The target was YdhR, a putative monooxygenase. Its site spanned helical surfaces and the loops beside them, forming a hydrophobic patch with acidic residues around the rim.

Target sequence: MKTLLQVDFPFDGPFGQEMANAMKDLAESIAKEPGLIWKVWTENPATNEAGGIYLFEDSDSADKYLEMHTARLKSFGVPAVNAKVFKVNEALTKIDHGPV

The starting design was a helical minibinder of 93 residues: SETSDEIVAALIDLSEREKDPFYAEPLRELRRQLRRVFRERGRRSPARARRAKRLLQMALFLFNLKRWLVEQGKRDDAYQVIEASVRELREIR

Backbone model:
Amino acid sequence: MKTLLQVDFPFDGPFGQEMANAMKDLAESIAKEPGLIWKVWTENPATNEAGGIYLFEDSDSADKYLEMHTARLKSFGVPAVNAKVFKVNEALTKIDHGPV
Amino acid sequence: SETSDEIVAALIDLSEREKDPFYAEPLRELRRQLRRVFRERGRRSPARARRAKRLLQMALFLFNLKRWLVEQGKRDDAYQVIEASVRELREIR
């Protein structure tokens, strides 16, 4: 069952192109994560938040990544990570043209 | 939550723990900027002090990213991330 992972956390920067420059290697590593279909990197400088929305092939892949990535974010100094794991309603998502 | 002084101290300590001479030059510059930021701390308005703290937090994040990059064998990218941390610190007025 395809699984969606929502992650957000407090973050003081960098954002935008500076974030992209700094995180290129991390993004390349994430692209190789087992079971990952796609990730959208999210940020909100107005609220000092960053995160990601991920689609995984299954819940086991999502759960393994979340455990590892939460630890990694904490090692970067991120104090709290909010995460939610959802099943995808594929029928409704396809009506709205979601890439599932 | 950490004060600006605690972040400065943490960054100096972390920079001194990195012993690879490949990084020595940007780490010396990093420490020079950290000492300047500390020395000038009493001159800042409350708004500038809040921005200084945010830039210090950003520099700390970048240093921890550098540590991860070193673990991944990405020495050149880690070097560039130290330089990015220095650039953020230079913005502190």

All structures and outcomes described here were computed predictions, and none came from an experiment. Each mutant was compared with the working design, meaning the best design up to that point, and its replacements were dropped unless stated otherwise.

The first mutant, E25R, reversed a charge in binder helix 2, where Glu25 had no steady contact with the target. It was predicted to impair binding. No reliable bound structure emerged, and the contacts did not explain why.

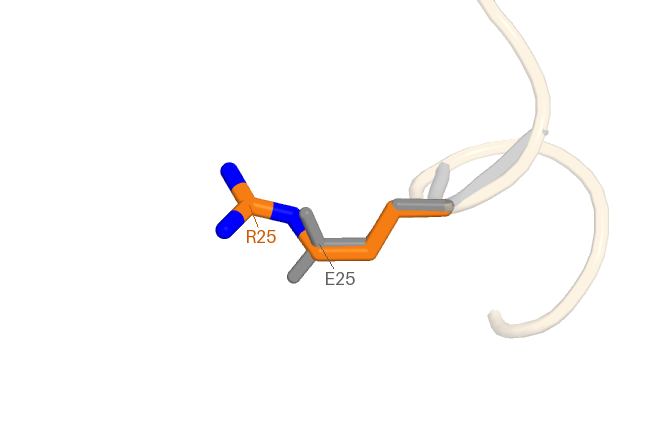
Binder replacement E25R, with the old side chain gray and the new one orange; target residues, blue in the close-ups, were too distant to draw here. Each close-up shows one of several predicted models, with close polar atoms joined by dashes; the text follows the consensus of the predictions, so the two can differ.

N64L replaced Asn64 in binder helix 3, which lay against target Phe76 and hydrogen-bonded to its backbone. Predicted binding was weaker, and the binder could not be placed with confidence. A leucine side chain cannot form that bond, which may have mattered in the starting interface.

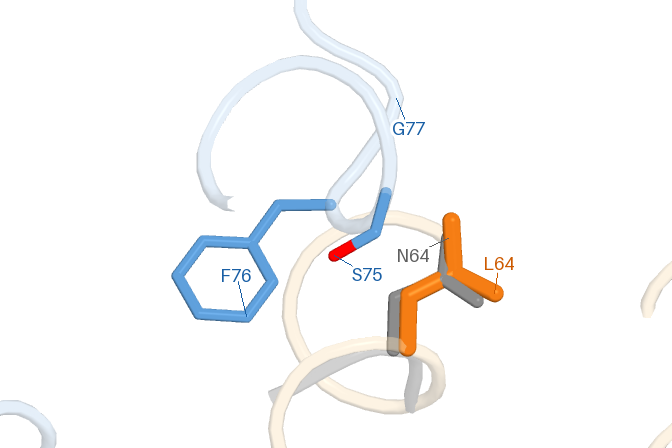
N64L beside target Ser75, Phe76 and Gly77.

N64G removed the same side chain from its place on target Phe76. This was predicted to be deleterious and left the binding geometry uncertain. Glycine offers neither the amide nor the packing surface, and it may also have loosened the helix.

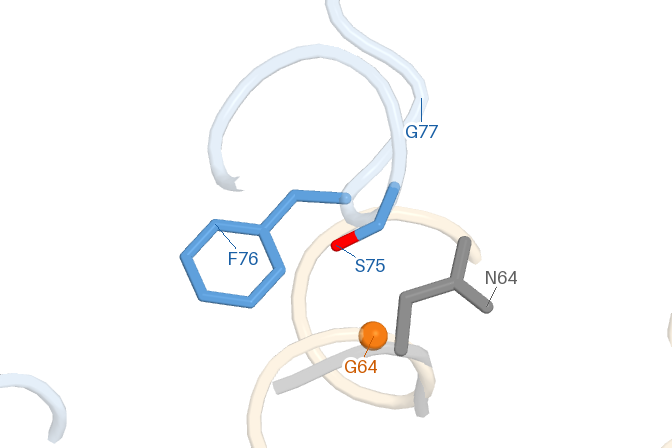
N64G with target Ser75, Phe76 and Gly77.

F61I changed binder Phe61, which reached from helix 3 into the patch formed by target Phe11, Pro14, Met23 and Phe76. The mutant was predicted to bind more weakly and gave no dependable complex. A shorter, branched side chain probably could not fill the space occupied by the ring.

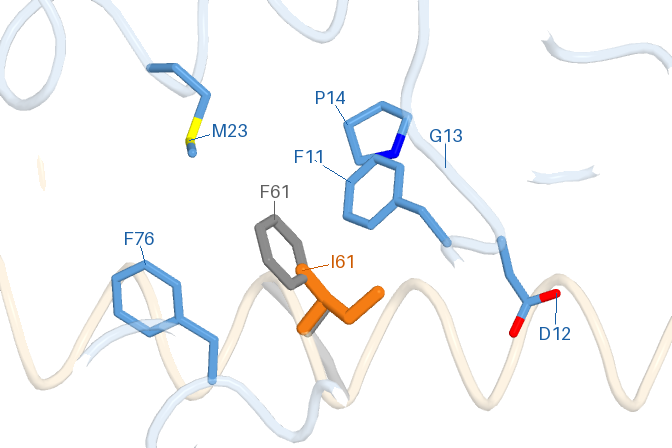
F61I among target Phe11, Pro14, Met23 and Phe76.

In the binder loop between helices 3 and 4, K74R replaced a lysine resting against target Asp25. It was predicted to impair binding, with no trustworthy placement of the binder. Since arginine is also positive, charge alone seemed not to be what this position needed.

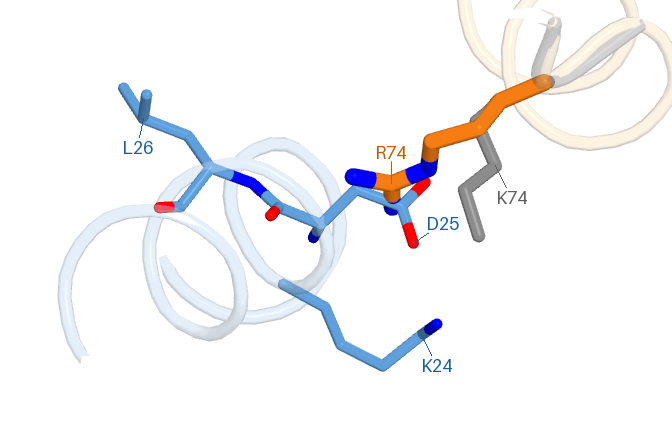
K74R near target Lys24, Asp25 and Leu26.

R54D and F61H were combined in binder helix 3, where Arg54 formed a salt bridge with target Asp12 and Phe61 occupied the hydrophobic patch. The pair was predicted to be deleterious, and the bound arrangement was unresolved. Aspartate could have repelled target Asp12, and histidine could have been too polar for the patch, but their effects were not separated.

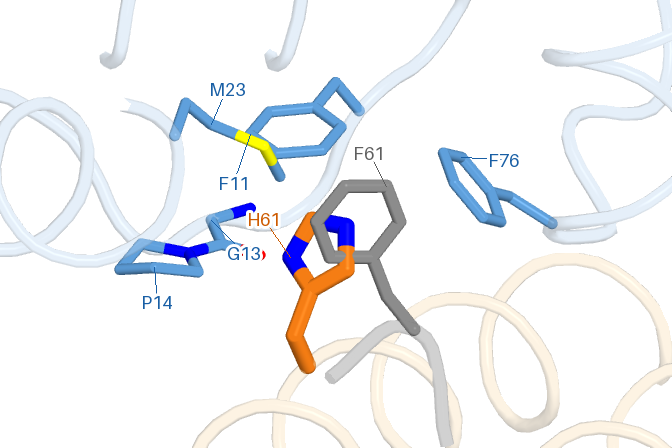
F61H with target Phe11, Gly13, Pro14, Met23 and Phe76.

K74N put a short, neutral amide in place of the binder lysine that touched target Asp25. Predicted binding weakened, and no new contacts could be reliably assigned. Asparagine may have offered too little surface to maintain the packing.

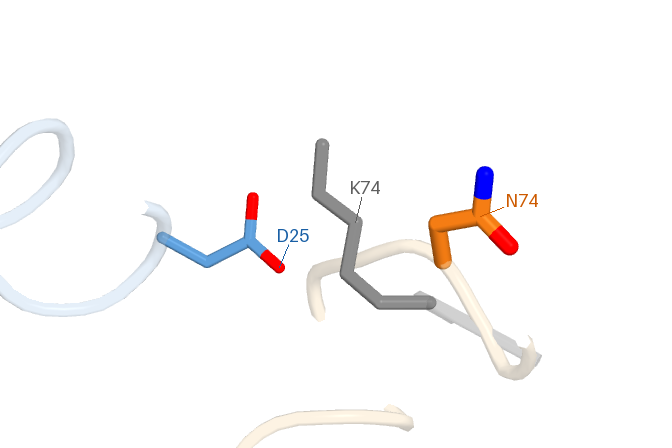
K74N beside target Asp25.

N64I and L65D altered neighbors in binder helix 3: Asn64, bonded to the backbone of target Phe76, and Leu65, nestled against target Ala22, Met23 and Phe76. Together they were predicted to impair binding, and no convincing complex was obtained. Burying a carboxylate among nonpolar residues was a plausible cause, although losing the amide could have contributed.

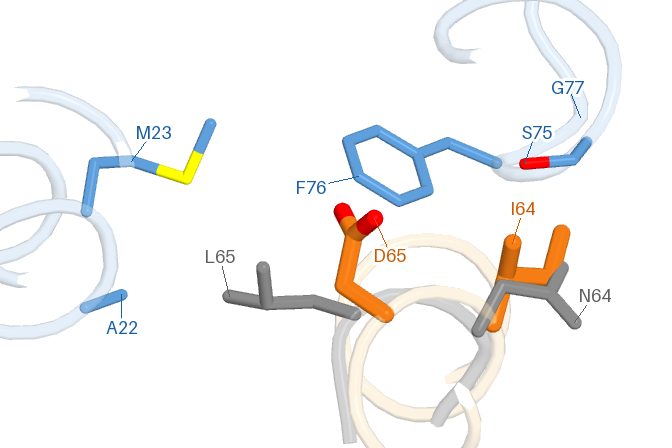
N64I and L65D facing target Ala22, Met23 and Phe76.

R54N exchanged the binder arginine that paired with target Asp12 for asparagine. The replacement was predicted to be deleterious, leaving the binder's position in doubt. A short, uncharged side chain cannot make the salt bridge, which had probably helped secure this edge of the starting interface.

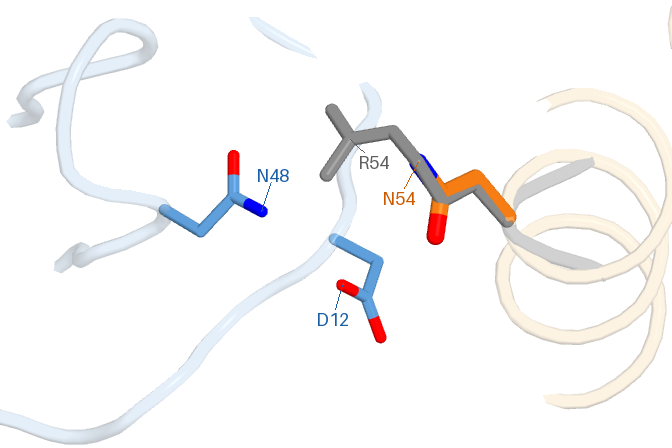
R54N near target Asp12 and Asn48.

D77S and E88T removed acidic side chains from binder helix 4. Asp77 had pressed against target Asp25, and Glu88 had sat close to target Glu18, so each faced a like charge. This mutant was predicted to improve binding. Binder Ser77 hydrogen-bonded to target Asp25, while binder Thr88 made no lasting contact. Relief of repulsion was the likely reason, perhaps helped by the new bond, though neither replacement was tested alone. Both were carried into the working design.

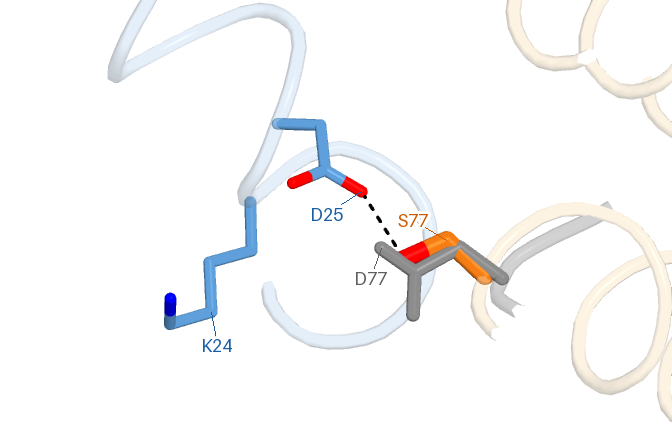
D77S beside target Lys24 and Asp25.

M58I and L62I changed the part of binder helix 3 where Met58 covered target Gly13 and Pro14, and Leu62 met the same proline. Predicted binding was weaker. Binder Ile58 reached only target Gly13, and binder Ile62 had no steady partner. Elsewhere, binder Arg67 gained a hydrogen bond to the backbone of target Ser75, while binder Lys74 left target Asp25. Isoleucine branches close to the backbone and probably lacked the reach to cover the proline from these positions.

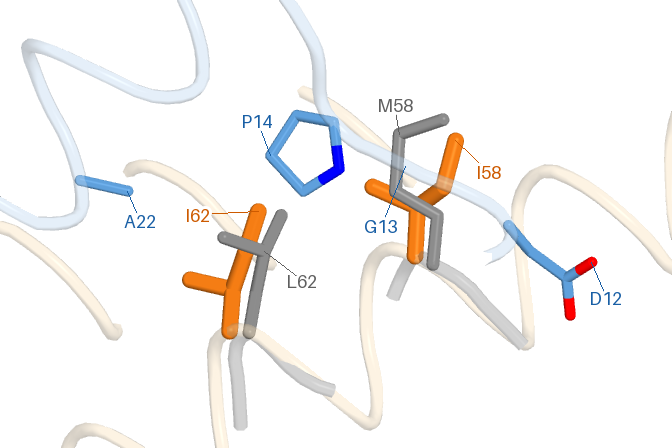
M58I and L62I with target Asp12, Gly13, Pro14 and Ala22.

L69F in helix 3 was paired with K74R in the following loop, replacing binder residues that both touched target Asp25. The combination was predicted to be strongly deleterious and yielded no credible bound structure. The larger side chains may have crowded this edge. K74R had already been unfavorable alone in the starting design, so the share due to L69F remained unknown.

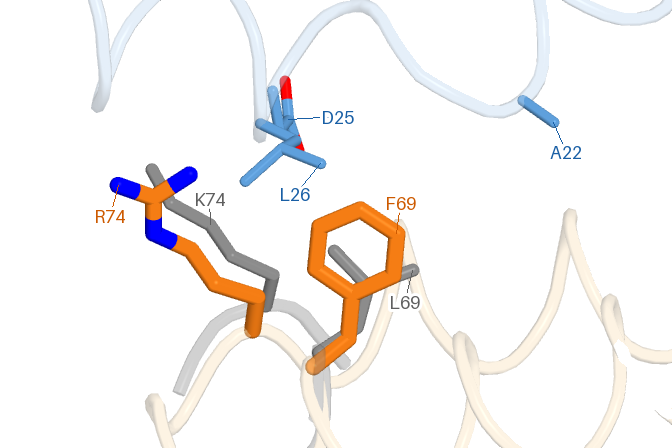
L69F and K74R near target Ala22, Asp25 and Leu26.

V81I enlarged Val81 in binder helix 4, which only grazed target Ala22. The change was predicted to be neutral and was not kept. The isoleucine did settle against that alanine, but the added contact was apparently too small to matter.

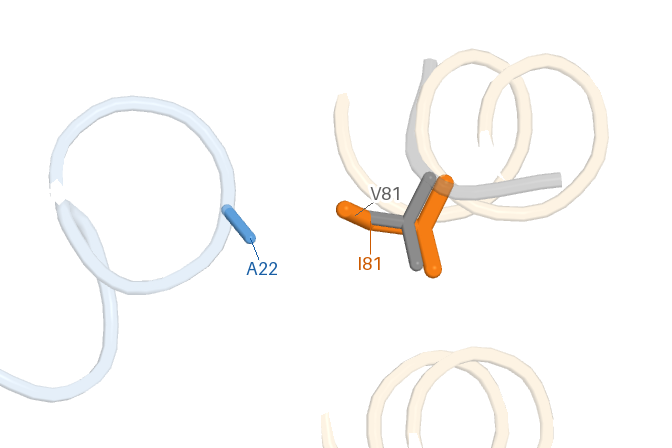
V81I opposite target Ala22.

L65V and K74H replaced the binder leucine lying on target Ala22, Met23 and Phe76 and the binder lysine next to target Asp25. Predicted binding was essentially unchanged, and the working design stayed as it was. Binder Val65 kept target Met23 and Phe76 but lost Ala22, which binder Val81 now contacted. Binder His74 still leaned on target Asp25. The packing seemed to have been largely preserved, with a neighbor making up for the smaller valine.

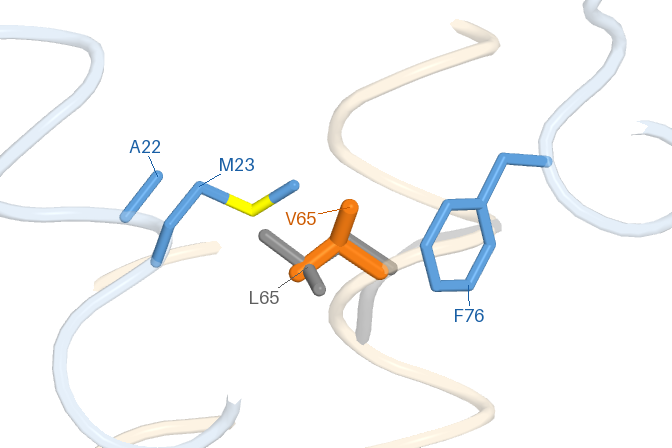
L65V with target Ala22, Met23 and Phe76.

Q57A and F61P were made together in binder helix 3, where Gln57 touched target Asp12 and Phe61 filled the hydrophobic patch. Predicted binding was far weaker, and the complex could not be modelled reliably. Proline removed the aromatic ring and probably distorted the main binding helix, although the alanine's part was not isolated.

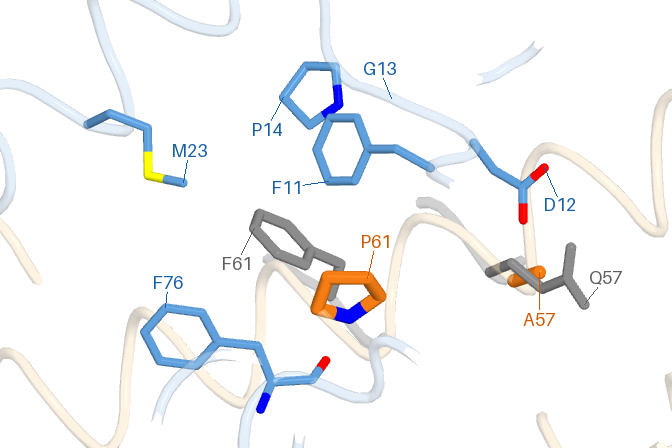
Q57A and F61P facing target Phe11, Asp12, Pro14, Met23 and Phe76.

Q57R placed arginine at the same binder position, where glutamine had rested against target Asp12. It was predicted to be strongly beneficial. The arginine retained that packing and added a salt bridge to the aspartate, suggesting that a long, positive side chain matched both the distance and the charge. Q57R joined the working design.

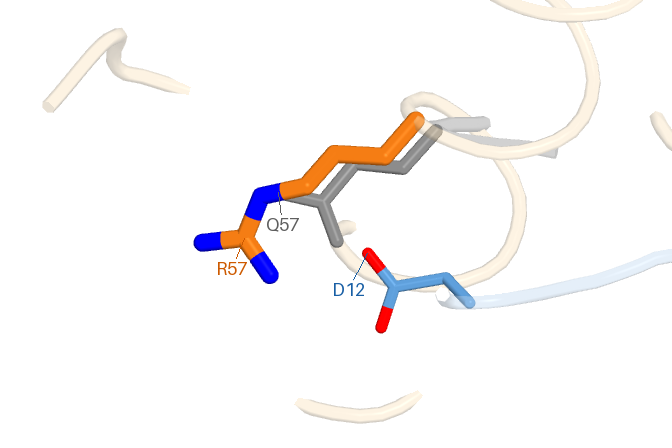
Q57R beside target Asp12.

M58K replaced binder Met58, which in this working design lay along target Asp12, Gly13 and Pro14. Predicted binding was stronger. Lysine preserved those contacts and formed a salt bridge with target Glu18, although binder Leu65 lost touch with target Met23. Its flexible, unbranched chain probably stood in for methionine while delivering a charge to the acidic rim. The replacement was retained.

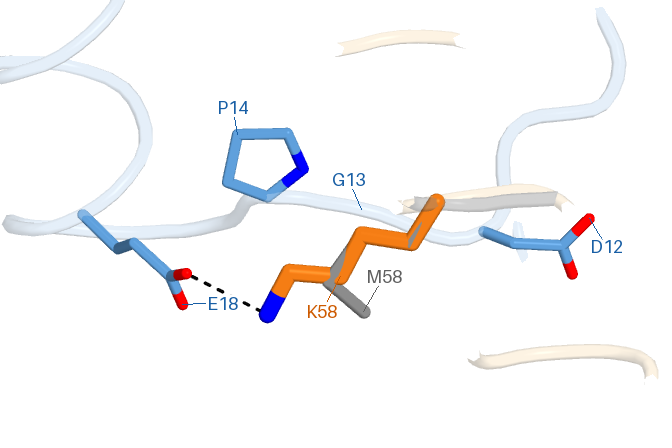
M58K with target Asp12, Gly13, Pro14 and Glu18.

D13E and N64L changed binder Asp13, a helix 1 residue without steady target contact, and binder Asn64, still hydrogen-bonded to the backbone of target Phe76. The pair was predicted to be neutral and was not adopted. Binder Glu13 remained unengaged, binder Leu64 touched target Phe76 without the bond, and binder Phe61 lost a contact with target Val78. N64L alone had been unfavorable in the starting design. The better-matched charges may since have made the bond dispensable, though an effect of D13E could not be excluded.

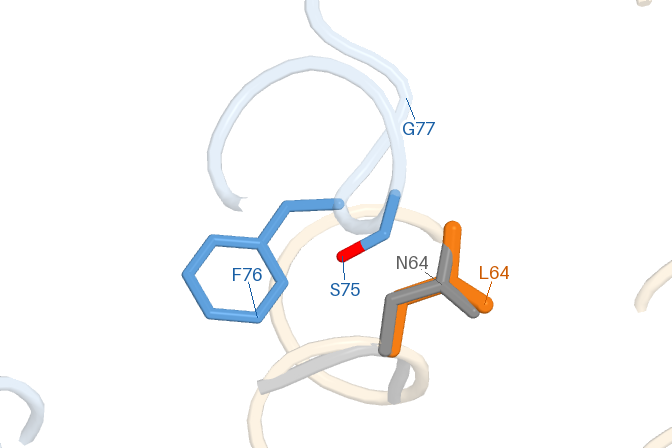
N64L against target Ser75, Phe76 and Gly77.

The best design overall carried Q57R, M58K, D77S and E88T. Its interface was modelled with confidence, and its predicted binding was far stronger than that of the start.

Final sequence: SETSDEIVAALIDLSEREKDPFYAEPLRELRRQLRRVFRERGRRSPARARRAKRLLRKALFLFNLKRWLVEQGKRDSAYQVIEASVRTLREIR

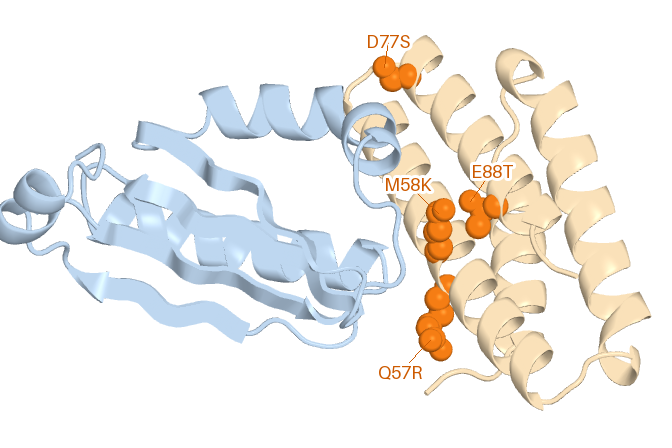
The final complex, with the target pale blue, the binder pale orange and the side chains that differed from the start as orange spheres.

Overall, the predictions favored a binder with a hydrophobic center on an unbroken helix 3. Binder position 61 called for an aromatic ring against target Phe11, Pro14, Met23, Phe76 and Val78, and position 65 for a nonpolar side chain, with valine tolerated alongside K74H. Binder Leu62 covered target Pro14, and binder Leu69 met target Asp25. Binder Trp68 spanned target Asp25, Leu26, Ser29, Arg72 and Phe76, but was never varied. Asparagine was the safest choice at binder position 64, and lysine at 74.

Around that center, the predictions favored positive or neutral partners for the target's acids: arginine at binder positions 54 and 57 by target Asp12, lysine at 58 reaching target Glu18, and small, uncharged polar residues at 77 and 88, tested only as a pair. They argued against acidic side chains facing the rim or the hydrophobic patch, loss of the ring at binder position 61, paired isoleucines at 58 and 62, and arginine at 74.